Client: One lysine stands out on this target, a DUF4430 domain-containing protein from Entelegynae spiders: it sits on a strand, touched by both chains of my antibody Fv.

The target is: MRVQYSLNIGDEKDIVHTIFLRVPGNITVFEVMQLAQDADAKYKFQGKKMREQLLIYDIAGITNDFEDGKFWLLYVGKDAESMRYTNESPDKIALQDGTHIVMWYKKAHI

The starting Fv is: VH: EVKLEESGGGLVQPGGSMKLSCVASRFMSKLPWFNWVRQSPEKGLEWVAQIMVTPYSVATHYAESVKGRFTISRDDSKSSVYLQMNNLRAEDTGIYYCTGTNYANWGQGTLVTVSA VL: DIVMTQAAPSVPVTPGESVSISCRSSKSLDEKYEDLSLYWFLQRPGQSPQLLIYRISKRFSGVPDRFSGSGSGTAFTLRISRVEAEDVGVYYCMQDYDDKITFGAGTKLELK

Co-folded model of the target and the binder:
């Protein structure tokens, strides 16, 4: 299965990193994130597994900041026009061949 | 570097109440979780309570031995985490540590003694 | 609850020796999440616990490279090569996989 995983940093996409992976079938966004960090240190992340959700709070040394309202937000789609924000836990989102995954550090209304 | 400092411990009678404070030196808004951990000779290190901030909520979790009696809270404007302890028992005696995200920082501890 | 067991309450050591400290969980940590969930601490006499190892094998900033962690499933190991006098203290493993955190009872490293 082929997937694309990108990091977008800043409201205007000031920095963008992209990695292309061949991954096993029947894996989640979280497992792609694990494979990416093993392949390239730019994708290193910190997370916390709670009973109901998996929180990703740091990627590439950039940490969620709830006072500033800046968070790593997850988008999934098949191309640029189909990208959609999701609040689903990354370990619960199954992927299809050719899926694009974006983690975007930006201001959010939360 | 984040530094943590606990305060508010002391001597209290069984059934009494006490509030512990933990002051973070800076950057508390970048620390998504804090824990209280206590230590006694009988039980060693024992987790007490956690407060976790997510984009959508603030979640708290408690050890079964303290559930219903203890409340963890945070006040980011004061760079502080608190532990409100009610209906204290002798087995709550110990050194109480505050520890932050990834358990990277620990305070020096504050002693709580519950004795008649 | 997951019980963390450190079978050896103490380990005597001569400076310069290498030692291993074992930790077992009462259940297998889920393979997908165990990397996030396993920690080692040192508590020196009169001090607070300090982080040595997180994510099973990653050394915390400032921790000497003679400390290493490994393991999977139910069995985890802290290895200390070339033990120094400053390594004396109690070593704890801990897991935070679930919403509940549990520590091992500790293993005291003592000089012979």
């Amino acid at each position: 299965m082929r997937v694309q995983y990108s990091l977008n940093i800043g409201d205007e996409k000031d920095i963008v990193h992209t990695i292309f992976l061949r991954v096993p079938g029947n894996i989640t966004v979280f497992e792609v994130m694990q494979l990416a960090q093993d392949a390239d240190a730019k994708y290193k992340f910190q997370g916390k597994k709670m009973r109901e959700q998996l929180l990703i709070y740091d990627i590439a040394g950039i940490t969620n900041d709830f006072e500033d309202g800046k968070f790593w937000l997850l988008y999934v789609g098949k191309d640029a026009e189909s990208m959609r924000y999701t609040n689903e836990s990354p370990d619960k989102i199954a992927l299809q061949d050719g899926t694009h995954i974006v983690m975007w550090y930006k201001k959010a209304h939360i | 570097e984040v530094k943590l400092e606990e305060s508010g411990g002391g001597l209290v009678q069984p059934g009494g109440s006490m509030k512990l404070s933990c002051v973070a030196s800076r950057f508390m808004s970048k620390l998504p979780w804090f824990n209280w951990v206590r230590q006694s000779p009988e039980k060693g290190l024992e987790w007490v309570a956690q407060i976790m901030v997510t984009p959508y909520s603030v979640a708290t979790h408690y050890a079964e031995s303290v559930k219903g009696r203890f409340t963890i809270s945070r006040d980011d404007s004061k760079s502080s985490v608190y532990l409100q302890m009610n209906n204290l028992r002798a087995e709550d005696t110990g050194i109480y540590y505050c520890t932050g995200t990834n358990y990277a920082n620990w305070g020096q501890g504050t002693l709580v003694t519950v004795s008649a | 609850d997951i019980v963390m067991t450190q079978a050896a309450p103490s380990v005597p050591v001569t400076p310069g020796e290498s030692v291993s400290i074992s930790c077992r969980s009462s259940k297998s940590l889920d393979e997908k999440y165990e990397d996030l969930s396993l920690y080692w601490f040192l508590q020196r006499p009169g001090q607070s616990p300090q982080l040595l190892i997180y994510r099973i094998s990653k050394r915390f900033s400032g921790v000497p490279d003679r400390f290493s962690g490994s393991g999977s499933g139910t069995a985890f190991t802290l290895r200390i090569s070339r033990v120094e006098a400053e390594d004396v203290g109690v070593y704890y493993c801990m897991q935070d996989y679930d919403d509940k955190i549990t520590f091992g009872a500790g293993t005291k490293l003592e000089l012979k």

Consultant: That is Lys48. Every structure and outcome here is a computational prediction, not a measurement. Numbering is sequential along each chain; antibody residues carry VH or VL, and unlabelled ones are the target's.

Client: The first round pairs VL Leu36→Arg with VL Tyr54→Phe. The CDR-L1 leucine rests against Phe30 and Gly47, while the framework tyrosine grazes Gln46. What happens to affinity?

Consultant: Predicted affinity falls sharply, and no reliable binding arrangement emerges. A charged arginine plausibly suits that nonpolar patch poorly, though the changes aren't separated.

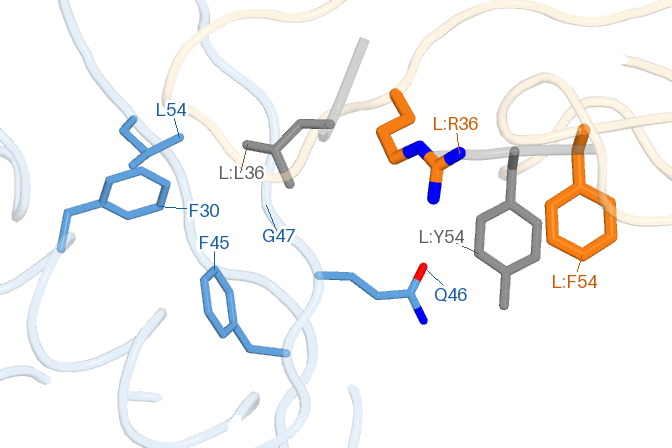
VL Leu36→Arg and VL Tyr54→Phe near Phe30, Gln46 and Gly47, with old side chains gray, new ones orange and target residues blue. These views use one predicted model apiece and draw its polar contacts as dashes; the text goes by what most predictions agree on, which may be fewer bonds.

Client: I'm considering ordering VL Tyr54→Arg with VL Asp98→Lys. The tyrosine skims Gln46, and the CDR-L3 aspartate forms a salt bridge with Arg51. Better or worse?

Consultant: Neither; predicted binding is about the same, so the incumbent stays. VL Arg54 still skims Gln46. VL Lys98 lies against Lys49, Met50 and Arg51, with a backbone hydrogen bond to Lys49, perhaps offsetting the lost bridge.

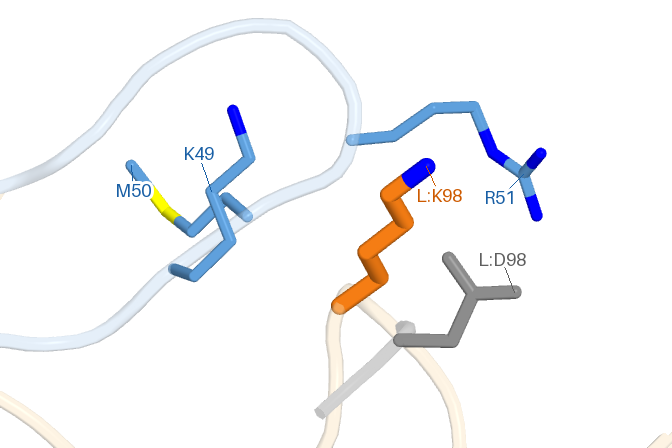
VL Asp98→Lys beside Lys49, Met50 and Arg51.

Client: VH Ser29, in CDR-H1, hydrogen-bonds to Asp65 and touches Glu67. Should I worry about VH Ser29→Trp together with VL Leu36→Gly, at the Phe30 contact?

Consultant: Yes, binding is predicted to worsen greatly, leaving no trustworthy model of the complex. Tryptophan lacks serine's hydroxyl and glycine has no side chain to cover Phe30; either could be responsible.

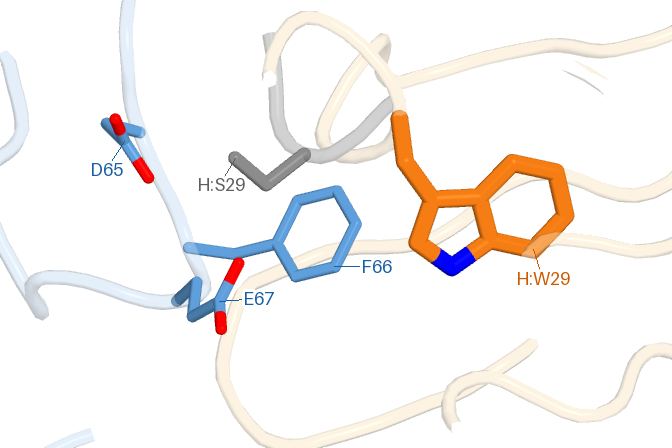
VH Ser29→Trp, laid onto the earlier design's pose, near Asp65, Phe66 and Glu67.

Client: VL Asp99, in CDR-L3, leans on Arg51 and hydrogen-bonds to its backbone. Does VL Asp99→Arg with VH Ser29→Val, beside Asp65, bind less well than the incumbent?

Consultant: Yes, far less well in the prediction, with no dependable placement. Valine cannot make the serine's side-chain bond, and the new arginine may repel Arg51.

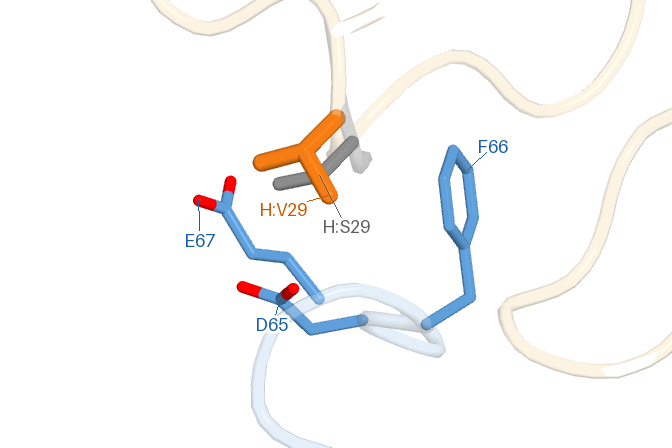
VH Ser29→Val, overlaid on the earlier design's pose, with Asp65, Phe66 and Glu67.

Client: What about VH Pro55→Arg plus VL Leu36→Ser? The CDR-H2 proline sits against Phe71, the leucine against Phe30 and Gly47.

Consultant: They greatly reduce predicted affinity, and the complex is again uncertain. Both put polar groups against aromatic rings. Every replacement of VL Leu36 so far accompanies a large loss, suggesting it matters, though none comes alone.

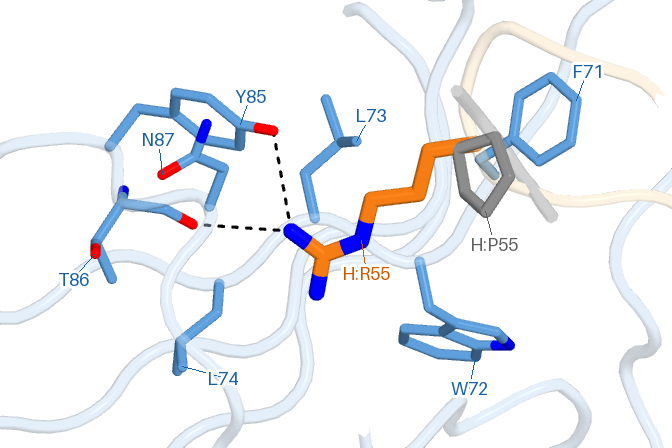
VH Pro55→Arg near Phe71, Leu73 and Tyr85.

Client: VL Asp96, in CDR-L3, holds Lys48 through a salt bridge and a backbone hydrogen bond. Is VL Asp96→Asn a better or worse order?

Consultant: Worse; predicted binding drops. Asparagine still touches and hydrogen-bonds to Lys48, and VL Asp99 gains a salt bridge with Arg51. The shape hardly changes, so the missing charge beside Lys48 is the likely cost.

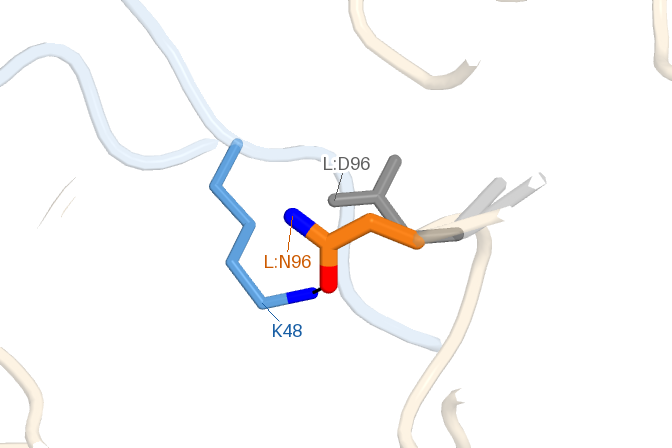
VL Asp96→Asn beside Lys48.

Client: Could VL Tyr54→Gln, at that glancing contact with Gln46, wreck binding?

Consultant: No, it seems to leave predicted binding alone, and the incumbent stays. The glutamine makes no lasting contact, so this position probably contributes little.

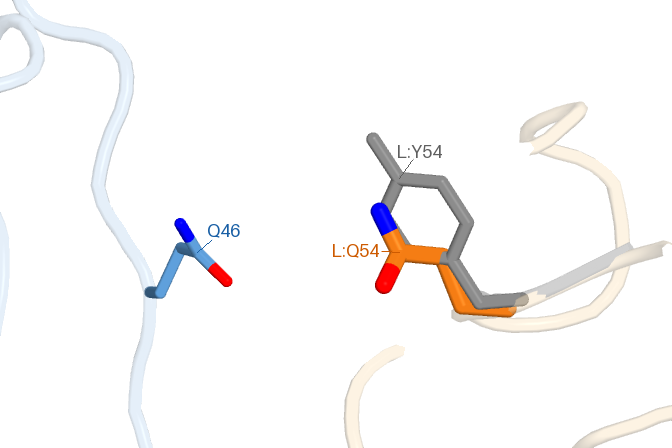
VL Tyr54→Gln near Gln46.

Client: VL Arg55, in CDR-L2, hydrogen-bonds to the backbone of Phe45. Does VL Arg55→Asn with VH Ser29→Ala, at the Asp65 contact, bind less well?

Consultant: Yes, much less well by prediction, with no convincing fit. Asparagine may be too short to reach Phe45, and alanine lacks the hydroxyl for Asp65.

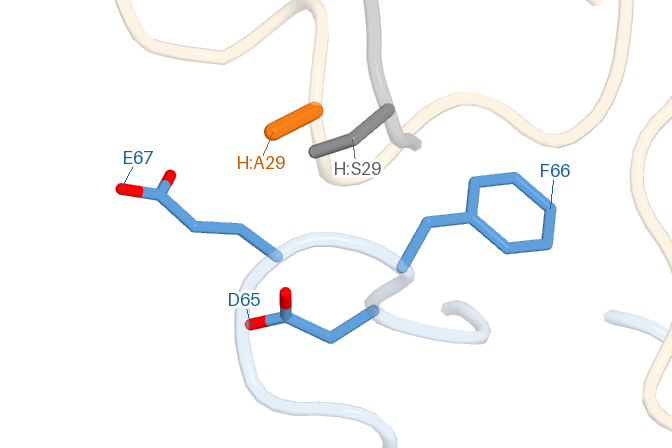
VH Ser29→Ala near Asp65, Phe66 and Glu67.

Client: In CDR-H1, VH Met28 has no stable contact and VH Pro32 rests on Tyr57. What do VH Met28→Phe and VH Pro32→Thr do to affinity?

Consultant: They raise predicted affinity, and the pair becomes the incumbent. VH Phe28 settles against Phe66, while VH Thr32 keeps the Tyr57 contact. The added aromatic packing is a plausible reason, though the threonine may contribute.

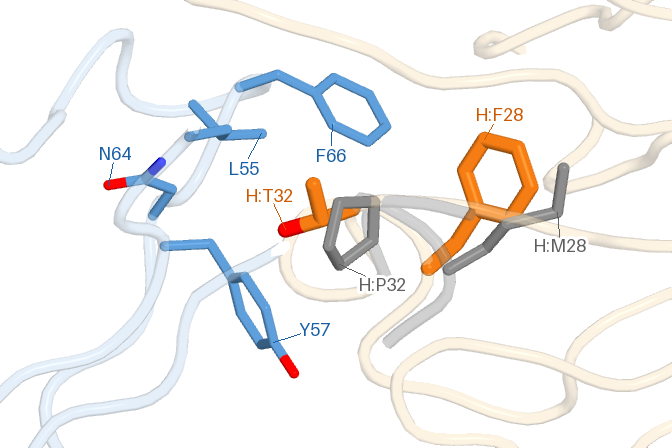
VH Pro32→Thr and VH Met28→Phe with Leu55, Tyr57, Asn64 and Phe66.

Client: VH Leu31, in CDR-H1, brushes Phe66; VH Asn102, in CDR-H3, now only brushes Gln46 and Tyr57. Would ordering VH Leu31→Gln with VH Asn102→Arg get me better or worse binding?

Consultant: Better; predicted binding improves, and both carry forward. VH Gln31 still only brushes Phe66, but VH Arg102 lies against Gln46. Its longer reach may explain the gain, though neither change is isolated.

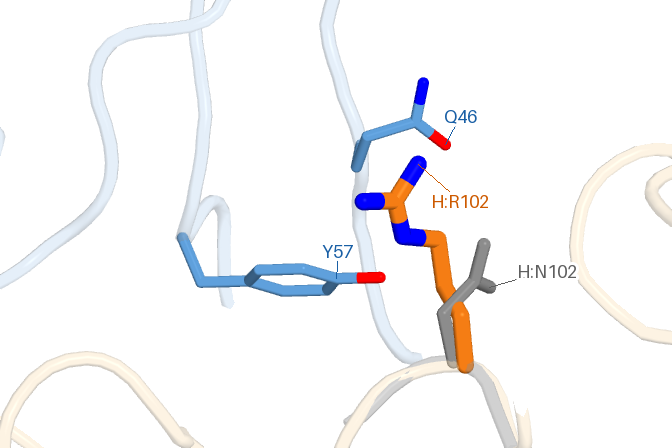
VH Asn102→Arg near Gln46 and Tyr57.

Client: VH Ala104, in CDR-H3, has no persistent target contact. Is VH Ala104→Asp cause for worry?

Consultant: No, predicted binding holds about level, and the alanine stays. The aspartate makes no steady contact either. VH Arg102 loses its packing against Gln46, which cautions against crediting that contact too much.

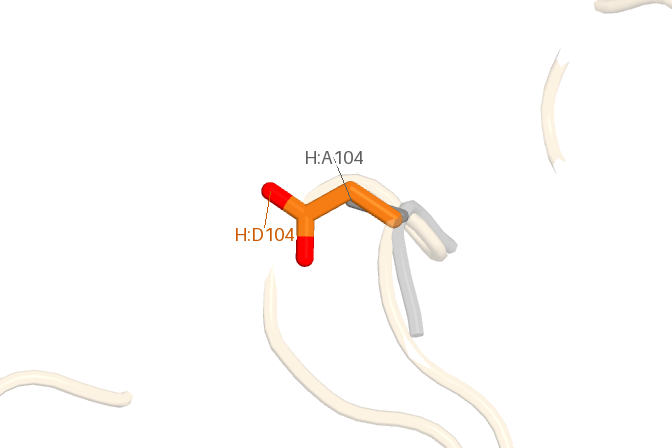
VH Ala104→Asp, with no target residue close enough to draw.

Client: VH Ser29 now hydrogen-bonds to Asp65, pairs backbones with Phe66, and touches Phe66 and Glu67. VL Arg55 still holds Phe45's backbone. Does VH Ser29→Met with VL Arg55→Ser bind less well?

Consultant: Yes, it is predicted to. Methionine keeps the backbone pairing and packing but not the Asp65 bond, and VL Ser55 merely grazes Gln46. VH Phe28 and VH Arg74 also leave Phe66. Contacts gained elsewhere apparently don't compensate.

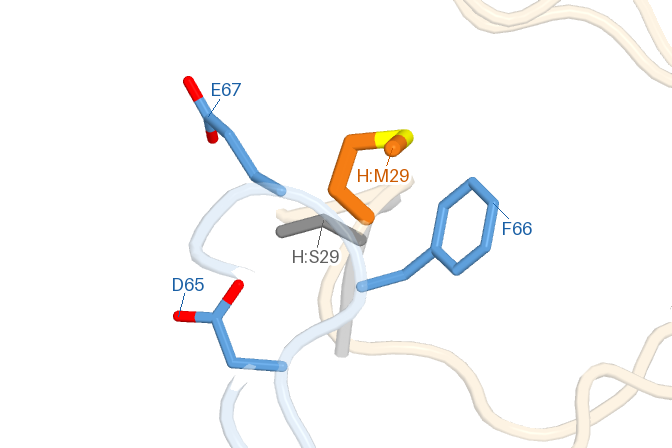
VH Ser29→Met beside Asp65, Phe66 and Glu67.

Client: VH Thr32 touches Tyr57. VL Tyr33, in CDR-L1, lies against Phe30, Lys49 and Asp91, hydrogen-bonding to the last. How do VH Thr32→Pro and VL Tyr33→Thr affect affinity?

Consultant: They reduce predicted affinity. VL Thr33 keeps Phe30 and Lys49 but loses Asp91. The proline still touches Tyr57, yet VH Phe28 and VH Arg74 come off Phe66. Either loss could outweigh a new salt bridge between VL Lys32 and Glu31.

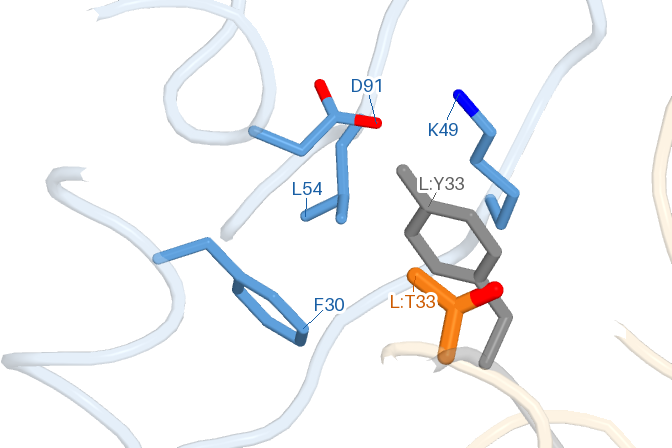
VL Tyr33→Thr among Phe30, Lys49, Leu54 and Asp91.

Client: VH Met52, in CDR-H2, contacts Lys48, Met50 and Leu55. If I order VH Met52→Ile, is binding better or worse?

Consultant: Better, according to the prediction, making this the incumbent. Isoleucine gives up Lys48 but keeps Met50 and Leu55, and VH Thr54 gains contact with Met50. A compact, branched side chain probably fits this hydrophobic patch more snugly.

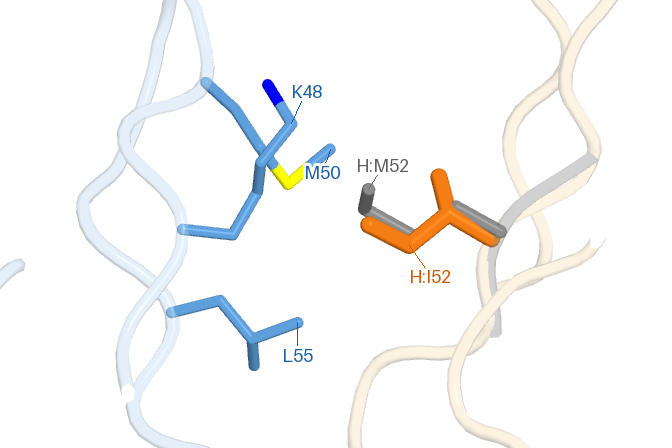
VH Met52→Ile beside Lys48, Met50 and Leu55.

Client: Should I worry about VH Ser29→Val alone, given the serine's contacts with Asp65, Phe66 and Glu67?

Consultant: Yes, binding is predicted to worsen. Valine preserves the backbone bond to Phe66 and the packing against Phe66 and Glu67. The Asp65 hydrogen bond disappears, the likely cost, consistent with every other replacement of this serine.

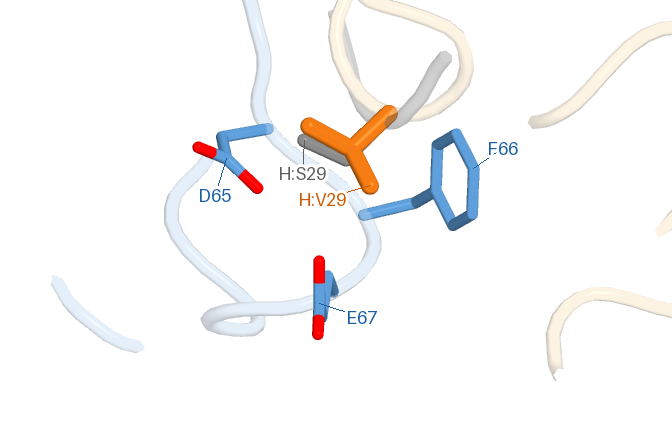
VH Ser29→Val beside Asp65, Phe66 and Glu67.

Client: Which design comes out best overall?

Consultant: The one carrying VH Met28→Phe, Leu31→Gln, Pro32→Thr, Met52→Ile and Asn102→Arg, with VL unchanged. It is predicted to bind far better than the start, with a confidently modelled interface.

Its sequence is: VH: EVKLEESGGGLVQPGGSMKLSCVASRFFSKQTWFNWVRQSPEKGLEWVAQIIVTPYSVATHYAESVKGRFTISRDDSKSSVYLQMNNLRAEDTGIYYCTGTRYANWGQGTLVTVSA VL: DIVMTQAAPSVPVTPGESVSISCRSSKSLDEKYEDLSLYWFLQRPGQSPQLLIYRISKRFSGVPDRFSGSGSGTAFTLRISRVEAEDVGVYYCMQDYDDKITFGAGTKLELK

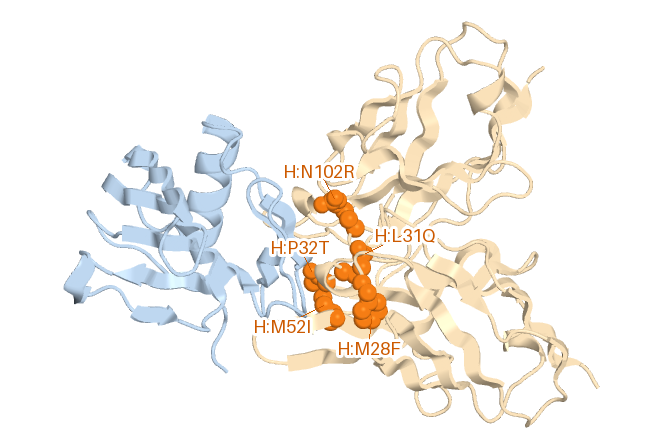
The whole final complex, with the target pale blue, the binder pale orange and side chains differing from the start as orange spheres.

Client: So what does this target want from a binder?

Consultant: The predictions favor a small hydroxyl at VH 29 for Asp65, a branched hydrophobe at VH 52 for Met50 and Leu55, and an acid at VL 96 near Lys48. Single changes support each.

Paired changes suggest, less firmly, an aromatic at VH 28 for Phe66, threonine at VH 32 for Tyr57, and arginine at VH 102 near Gln46. They also favor keeping VH Pro55 against Phe71, VL Leu36 against Phe30, VL Tyr33 reaching Asp91, VL Arg55 reaching Phe45's backbone, and VL Asp99 beside Arg51.

VL 54, VL 98 and VH 104 look tolerant. The predictions disfavor removing that serine hydroxyl, neutralizing the acid at Lys48, shortening the long hydrogen-bonding side chains, or setting polar groups against Phe30 and Phe71.